Student: The target is an SRPBCC domain-containing protein from Paenibacillaceae.

Target sequence: MDVGQQYITSEGVSGEIRVVNQYQNIRLTWKNENWVKSSTLQIRTISNGSDKTTLSFHQENLPDINVREEMKMRWEETLNSLRTFI

Starting nanobody, numbered sequentially: QVQLVQSGGGLVQAGGSLRLSCAASVRISSFHFLGWYRQAPGKQRELVADILFELLEIYADSGKGRFTISRDNAKNTVYLQMNRLKPEDTAVYYCHAASLGRRDYEAWGQGTQVTVSS

The predicted pose of the binder on its target:
């Protein structure tokens, strides 16, 4: 995954990879088809002591508060799924 | 040491289909990034499809609508289904896995040649 790589998902989300720190964080733009502007999503690691590492999803420049709540719920579901894989 | 072992590939006529497989030596639910890249002669390696964080499936424009990535956690295997293949899809295909915060979890498969004849 390289900086500048453009992507599109099966749901029609489009964006571009902006930062890749392969073991610590990734930043990308994220735009649903009906949005006027792209948002920015950053995913990074957080150390919780004792060898545990968790992820933080931070998304900015979202169109409104309802979309913010939808994306928050989606990322919380993603985090819950990932917590079970190790 | 994570190992990724690829299978599938080969020679196919334009319009045909192939399914690539990649089996991991650890549970694939351990990976934050699990997907496929390709490299044609004289070109840089490029993304084909990736499953981010077990939920987000992303595809490069070149394969949108034709390629589908999937996973089988019970078999520790990720797949790339490639339909309606074109000569431009000719390349060596690599599976790739990685996780943020786990440098020891990054691995590449050995590569699988896909050749699409007209």
């Amino acid at each position: 995954m390289d900086v500048g790589q453009q992507y599109i998902t099966s749901e029609g989300v489009s964006g571009e990879i902006r930062v890749v720190n392969q073991y610590q964080n990734i930043r990308l733009t994220w735009k649903n088809e009906n949005w006027v502007k792209s948002s920015t999503l950053q995913i990074r690691t957080i150390s919780n002591g004792s060898d545990k590492t968790t992820l933080s999803f931070h998304q900015e420049n979202l169109p409104d508060i309802n979309v913010r709540e939808e994306m928050k719920m989606r990322w919380e579901e993603t985090l819950n799924s990932l917590r079970t894989f190790i | 040491q994570v190992q990724l072992v690829q299978s599938g590939g080969g020679l196919v006529q334009a319009g045909g289909s192939l399914r690539l497989s990649c089996a991991a030596s650890v549970r694939i639910s351990s990976f934050h990034f699990l997907g496929w890249y390709r490299q044609a002669p004289g070109k840089q390696r490029e993304l084909v499809a990736d499953i981010l964080f077990e939920l987000l499936e992303i595809y490069a424009d070149s394969g949108k609508g034709r390629f589908t990535i999937s996973r089988d956690n019970a078999k520790n295997t990720v797949y790339l289904q490639m339909n309606r293949l074109k000569p431009e899809d000719t390349a060596v295909y690599y599976c790739h896995a990685a996780s943020l915060g786990r440098r020891d979890y990054e691995a590449w498969g050995q590569g699988t040649q896909v050749t699409v004849s007209s």

Tutor: All structures and outcomes here are computed, not measured, and each effect reflects how a model rates the interface.

Student: What does the nanobody edit Phe53 to Trp, in CDR2, do?

Tutor: It is predicted to be deleterious. Neither version docks convincingly, so contacts cannot explain why. The starting design stays.

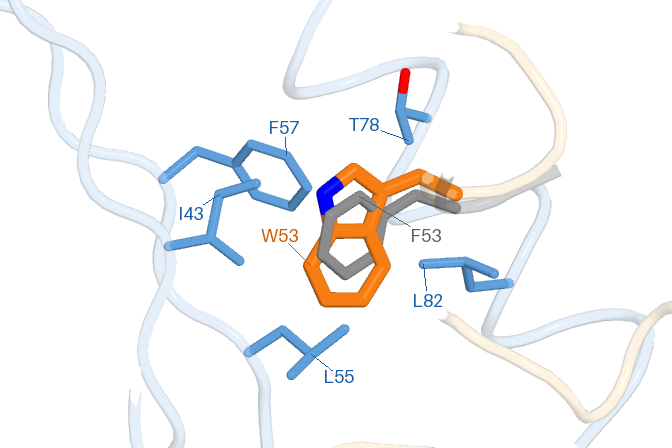
Phe53 to Trp near target Ile43, Leu55, Phe57 and Leu82, with the old side chain gray, the new one orange and target residues blue. Each close-up shows one of several predicted models, with close polar atoms joined by dashes; only those that persist from model to model count as bonds in the text.

Student: And Leu52 to Trp, next door?

Tutor: Predicted affinity is much higher, and the edit is kept. The nanobody now settles into a defined position, with Trp52 against target Met1, Tyr7, Ile17 and Leu28. The broad indole probably covers this hydrophobic patch as leucine could not.

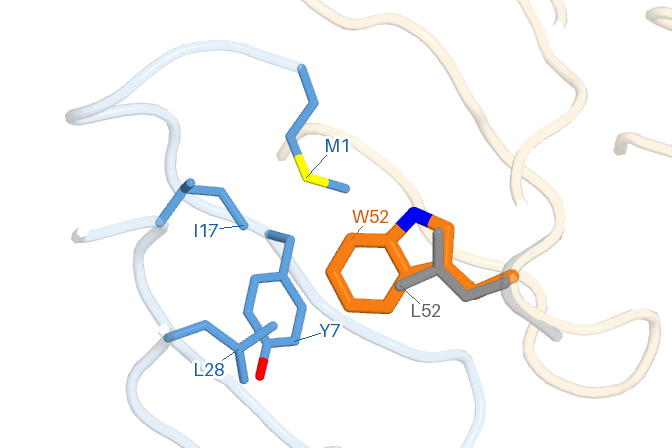
Leu52 to Trp with target Met1, Tyr7, Ile17 and Leu28.

Student: What about Ser29 to Asp in CDR1, Trp52 to Leu, and Ser99 to Thr in CDR3?

Tutor: That variant is predicted to bind far worse, and no reliable placement remains. The serines offered little contact, so losing the tryptophan is the likeliest cause.

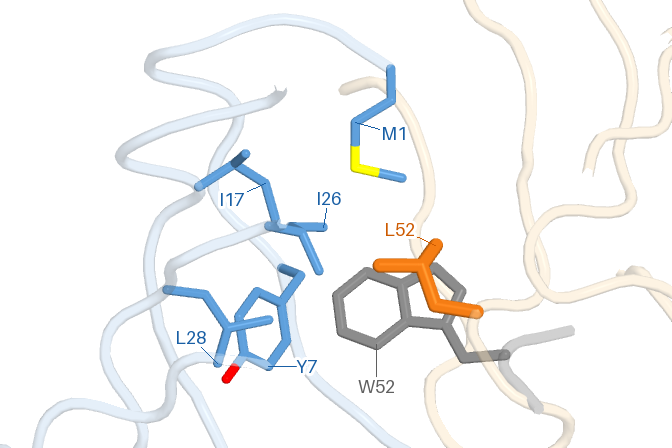
Trp52 to Leu with target Met1, Tyr7, Ile17, Ile26 and Leu28.

Student: Suppose we take Ser29 to Gly with Leu56 to Phe in CDR2?

Tutor: The pair is predicted to be beneficial and carries forward. Leu56 touched only target Trp30, while Phe56 also reaches helical Arg74 and Trp75, plausibly because a ring suits those flat side chains. Gly29 grazes target Phe85 and may contribute too.

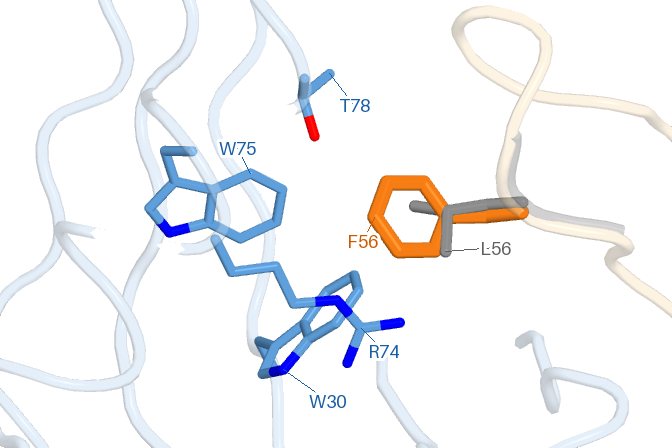
Leu56 to Phe with target Trp30, Arg74, Trp75 and Thr78.

Student: How do Ser30 to Thr in CDR1, plus Glu57 to Thr and Ile58 to Val in CDR2, fare?

Tutor: They are predicted to be neutral and are not kept. Thr57 retains the backbone hydrogen bond with target Ser10 and adds another bond to it. Val58 meets target Tyr7 and Thr9 as isoleucine did, and position 30 stays off the interface.

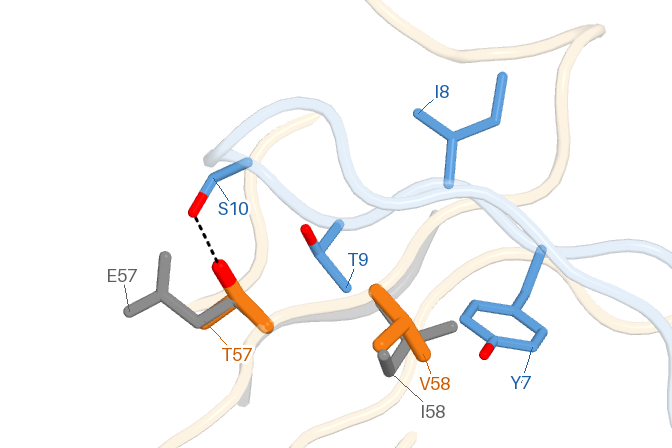
Ile58 to Val and Glu57 to Thr with target Tyr7, Ile8, Thr9 and Ser10.

Student: And Ser30 to Thr with Leu55 to Val in CDR2?

Tutor: Predicted affinity rises, making this the best design so far. Thr30 has no lasting contact, and Val55 only brushes target Thr78, which leucine rested against. Nanobody Glu54 regains contact with target Leu82, so the shorter side chain may help the loop settle, though the contacts leave this uncertain.

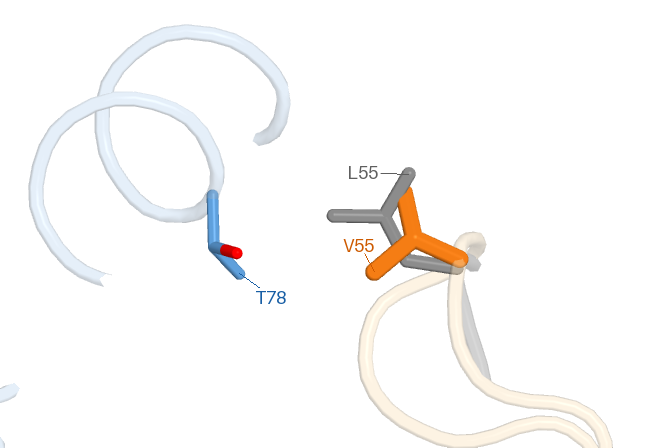
Leu55 to Val beside target Thr78.

Student: What comes of Phe31 to Leu in CDR1, with Ser99 to Val and Leu100 to Phe in CDR3?

Tutor: This variant is predicted to bind better, and all three edits stay. Positions 31 and 99 lie clear of the target. Leu100 touched target Ile43 and Leu55, and Phe100 adds Gln22, Gln24, Asn25, Ile26, Arg44 and Thr45, apparently filling a wider site. The nanobody shifts: its Trp52 trades target Tyr7 and Leu28 for Ile26, its Phe53 also reaches Ile26, and its Glu54 hydrogen-bonds to target Ser81.

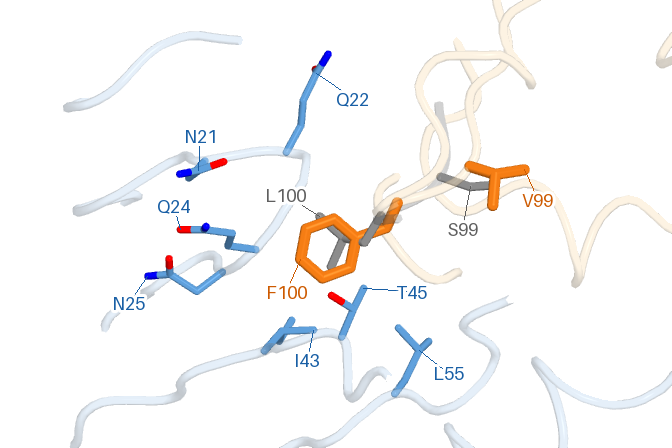
Leu100 to Phe and Ser99 to Val with target Gln22, Gln24, Asn25, Ile43, Thr45 and Leu55.

Student: How about Arg27 to Lys in CDR1, Glu57 to Asn, and Phe100 to Ser?

Tutor: Predicted affinity drops sharply. The nanobody moves, and small, polar Ser100 bonds to target Thr78, away from the ring's site. Lys27 loses arginine's contact with target Phe85 and Ile86, and Asn57 lacks the backbone bond Glu57 had formed with target Ile8. Any of these losses could matter.

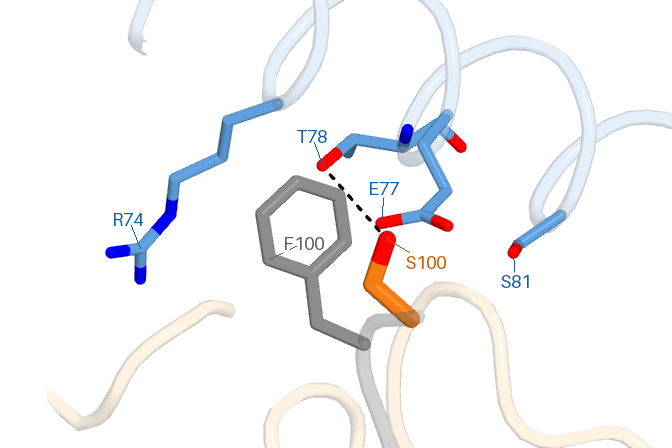
Phe100 to Ser near target Arg74, Glu77, Thr78 and Ser81, with the old binder laid onto the new pose.

Student: What of Asp104 to Glu and Glu106 to Asp, both in CDR3?

Tutor: They are predicted to be deleterious. Neither original residue held the target. Asp106 gains a hydrogen bond to target Tyr23, but the nanobody shifts and loses its Trp52 and Phe53 contacts with target Ile26, which may cost more.

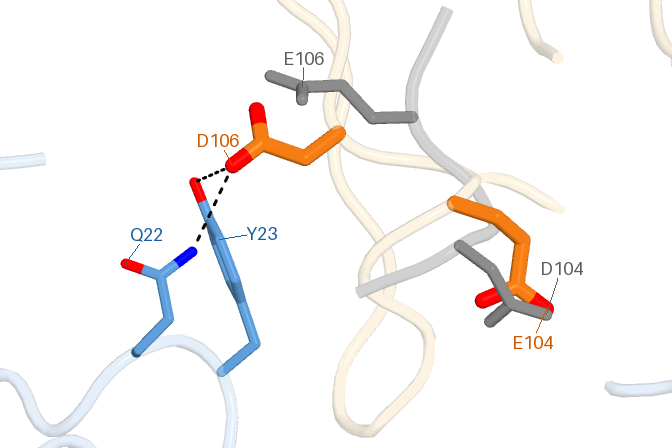
Glu106 to Asp and Asp104 to Glu near target Gln22 and Tyr23.

Student: And Thr30 to Met, Glu54 to His, and Phe56 to Leu?

Tutor: The model predicts much worse binding. In the best design so far, Phe56 nestles among target Tyr7, Leu28, Trp30, Leu41, Ile43 and Trp75, whereas Leu56 keeps only the tryptophans. His54 gains target Phe85 but loses the Ser81 bond, and Met30 gives up a faint contact. The blame cannot be divided.

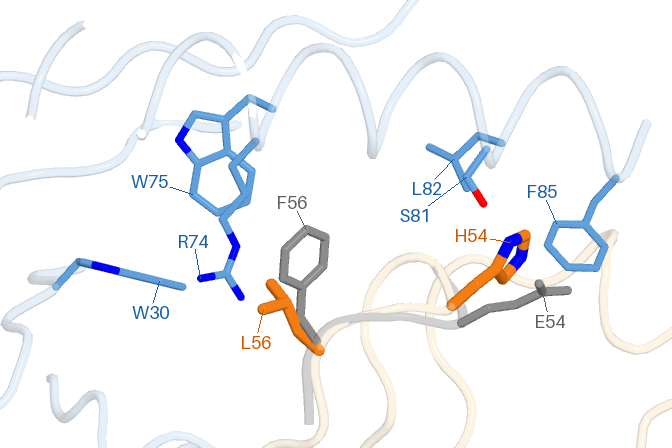
Phe56 to Leu and Glu54 to His with target Trp30, Trp75, Ser81, Leu82 and Phe85, the old binder laid onto the new pose.

Student: What happens with Val55 to Leu and Phe56 to Trp?

Tutor: The pair is predicted to be strongly deleterious. Trp56 leaves most of the hydrophobic pocket and lies along target Arg74, Trp75 and Thr78, while position 55 moves from target Thr9 to Thr78. The indole may be too bulky, though Leu55 could share responsibility.

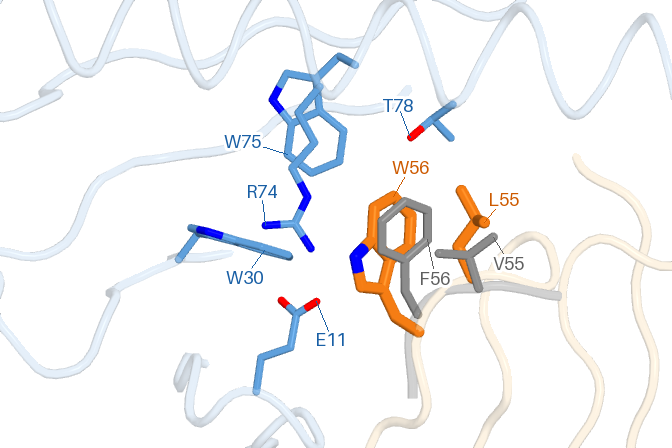
Phe56 to Trp and Val55 to Leu with target Trp30, Arg74, Trp75 and Thr78, the old binder laid onto the new pose.

Student: And Thr30 to Ser with Phe56 to Leu?

Tutor: Predicted affinity is far lower. Ser30 picks up target Phe85, but Leu56 again reaches only target Trp30 and Trp75 as the nanobody shifts. Given how mild the first edit is, the missing ring is the stronger suspect.

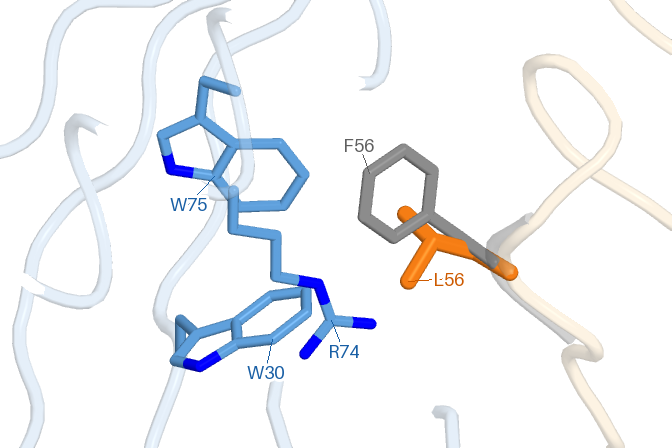
Phe56 to Leu with target Trp30, Arg74 and Trp75, the old binder laid onto the new pose.

Student: How about Glu54 to Asn, with Tyr105 to Leu in CDR3?

Tutor: Predicted binding is essentially unchanged, so neither is adopted. Asn54 preserves both the bond to target Ser81 and the contact with Leu82, suggesting the charge is dispensable. Position 105 stays away from the target.

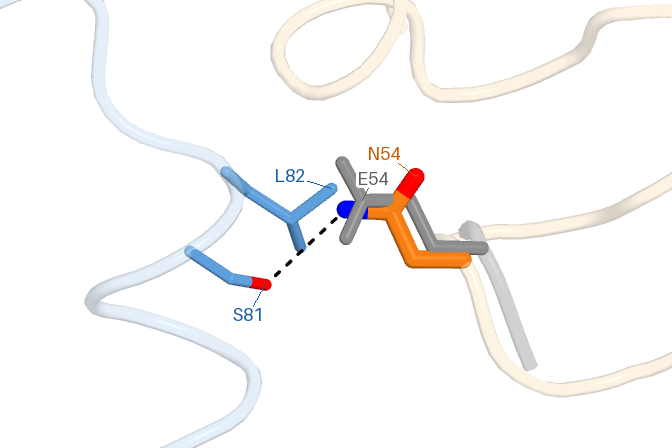
Glu54 to Asn with target Ser81 and Leu82.

Student: What do Phe56 to Leu and Phe100 to Leu do together?

Tutor: That variant is predicted to bind much worse. Leu56 keeps only the target's two tryptophans. Leu100 holds target Ile26, Ile43, Thr45 and Leu55 and gains Tyr23, but loses Gln22, Gln24, Asn25 and Arg44. Both sites seem underfilled.

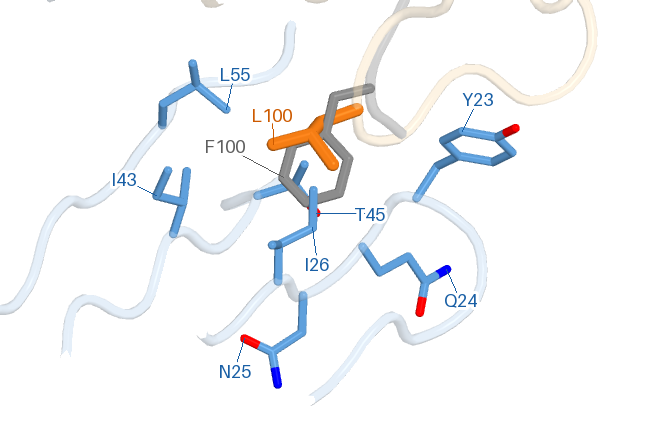
Phe100 to Leu with target Tyr23, Gln24, Asn25, Ile26, Ile43, Thr45 and Leu55.

Student: And Gly29 to Ile, with Gly101 to Lys and Arg103 to Phe in CDR3?

Tutor: A large loss of affinity is predicted. Lys101 touches target Thr45 but lacks glycine's backbone bond with target Gln22, perhaps because that geometry needs glycine's flexibility. Phe103 meets target Tyr23 as arginine did, and Ile29 contacts target Arg83 instead of skimming Leu82. No edit is isolated here.

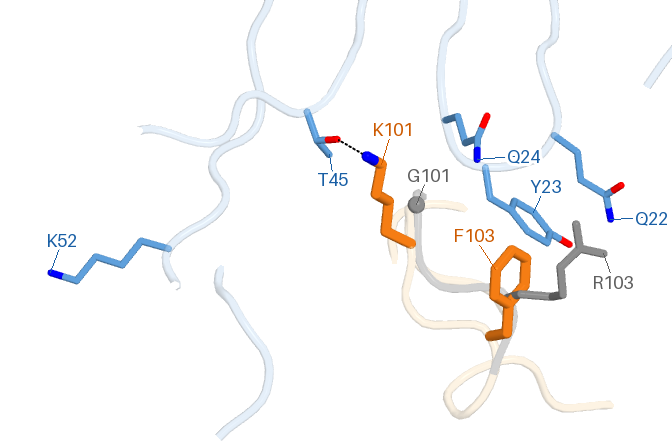
Gly101 to Lys and Arg103 to Phe with target Gln22, Tyr23, Gln24 and Thr45.

Student: What about Phe100 to Leu alone?

Tutor: It is predicted to be strongly deleterious. Leucine retains target Ile26, Ile43, Thr45 and Leu55 but misses their polar neighbors. The nanobody shifts, and its CDR2 loses contact with target Ile26 and the Ser81 bond. This isolates Phe100 and suggests its ring positions the wider interface.

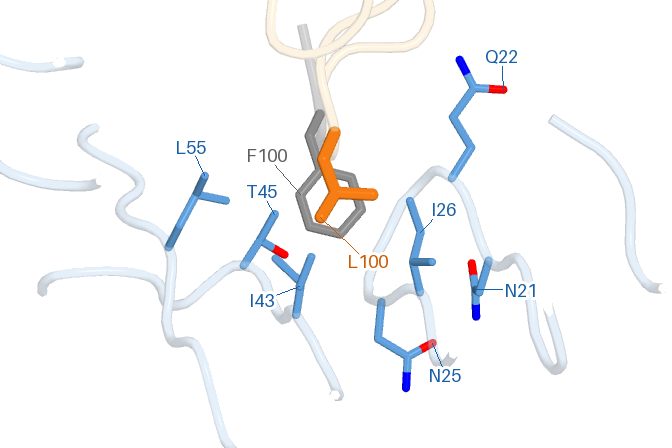
Phe100 to Leu with target Gln22, Asn25, Ile26, Ile43, Thr45 and Leu55.

Student: Which design comes out best overall?

Tutor: The one combining Ser29 to Gly, Ser30 to Thr, Phe31 to Leu, Leu52 to Trp, Leu55 to Val, Leu56 to Phe, Ser99 to Val and Leu100 to Phe. It has a confidently modelled interface and is predicted to bind far better than the start.

Final sequence: QVQLVQSGGGLVQAGGSLRLSCAASVRIGTLHFLGWYRQAPGKQRELVADIWFEVFEIYADSGKGRFTISRDNAKNTVYLQMNRLKPEDTAVYYCHAAVFGRRDYEAWGQGTQVTVSS

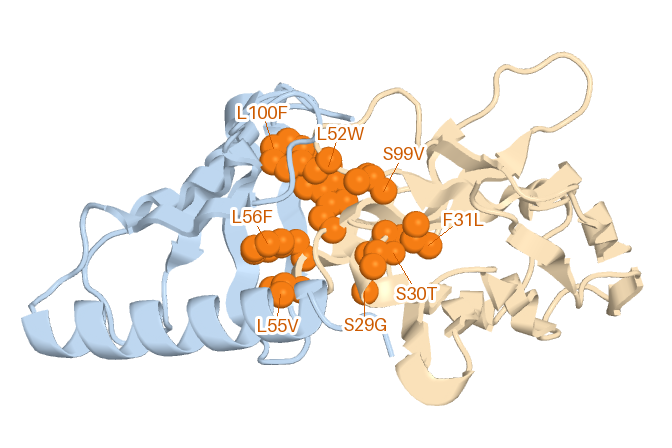
The final complex, target pale blue and nanobody pale orange, with side chains that differ from the start as orange spheres.

Student: So what does this target want from a binder?

Tutor: The predictions favor aromatic side chains fitted to its hydrophobic strand surface. Single edits support nanobody Trp52, against target Met1, Ile17 and Ile26, and nanobody Phe100, beside target Ile26, Ile43 and Leu55. Combined edits support Phe56 in the pocket by target Trp30 and Trp75. Nanobody Phe53 also lies against target Ile26, Ile43 and Phe57.

Around that core, they favor nanobody Val55, a hydrogen-bonding side chain at 54 for target Ser81, and backbone bonds from 57 and Gly101 to target Ile8 and Gln22. They disfavor leucine at 52, 56 or 100 and, less certainly, tryptophan at 53 or 56. Avoid edits that gain a peripheral contact while displacing the aromatic core.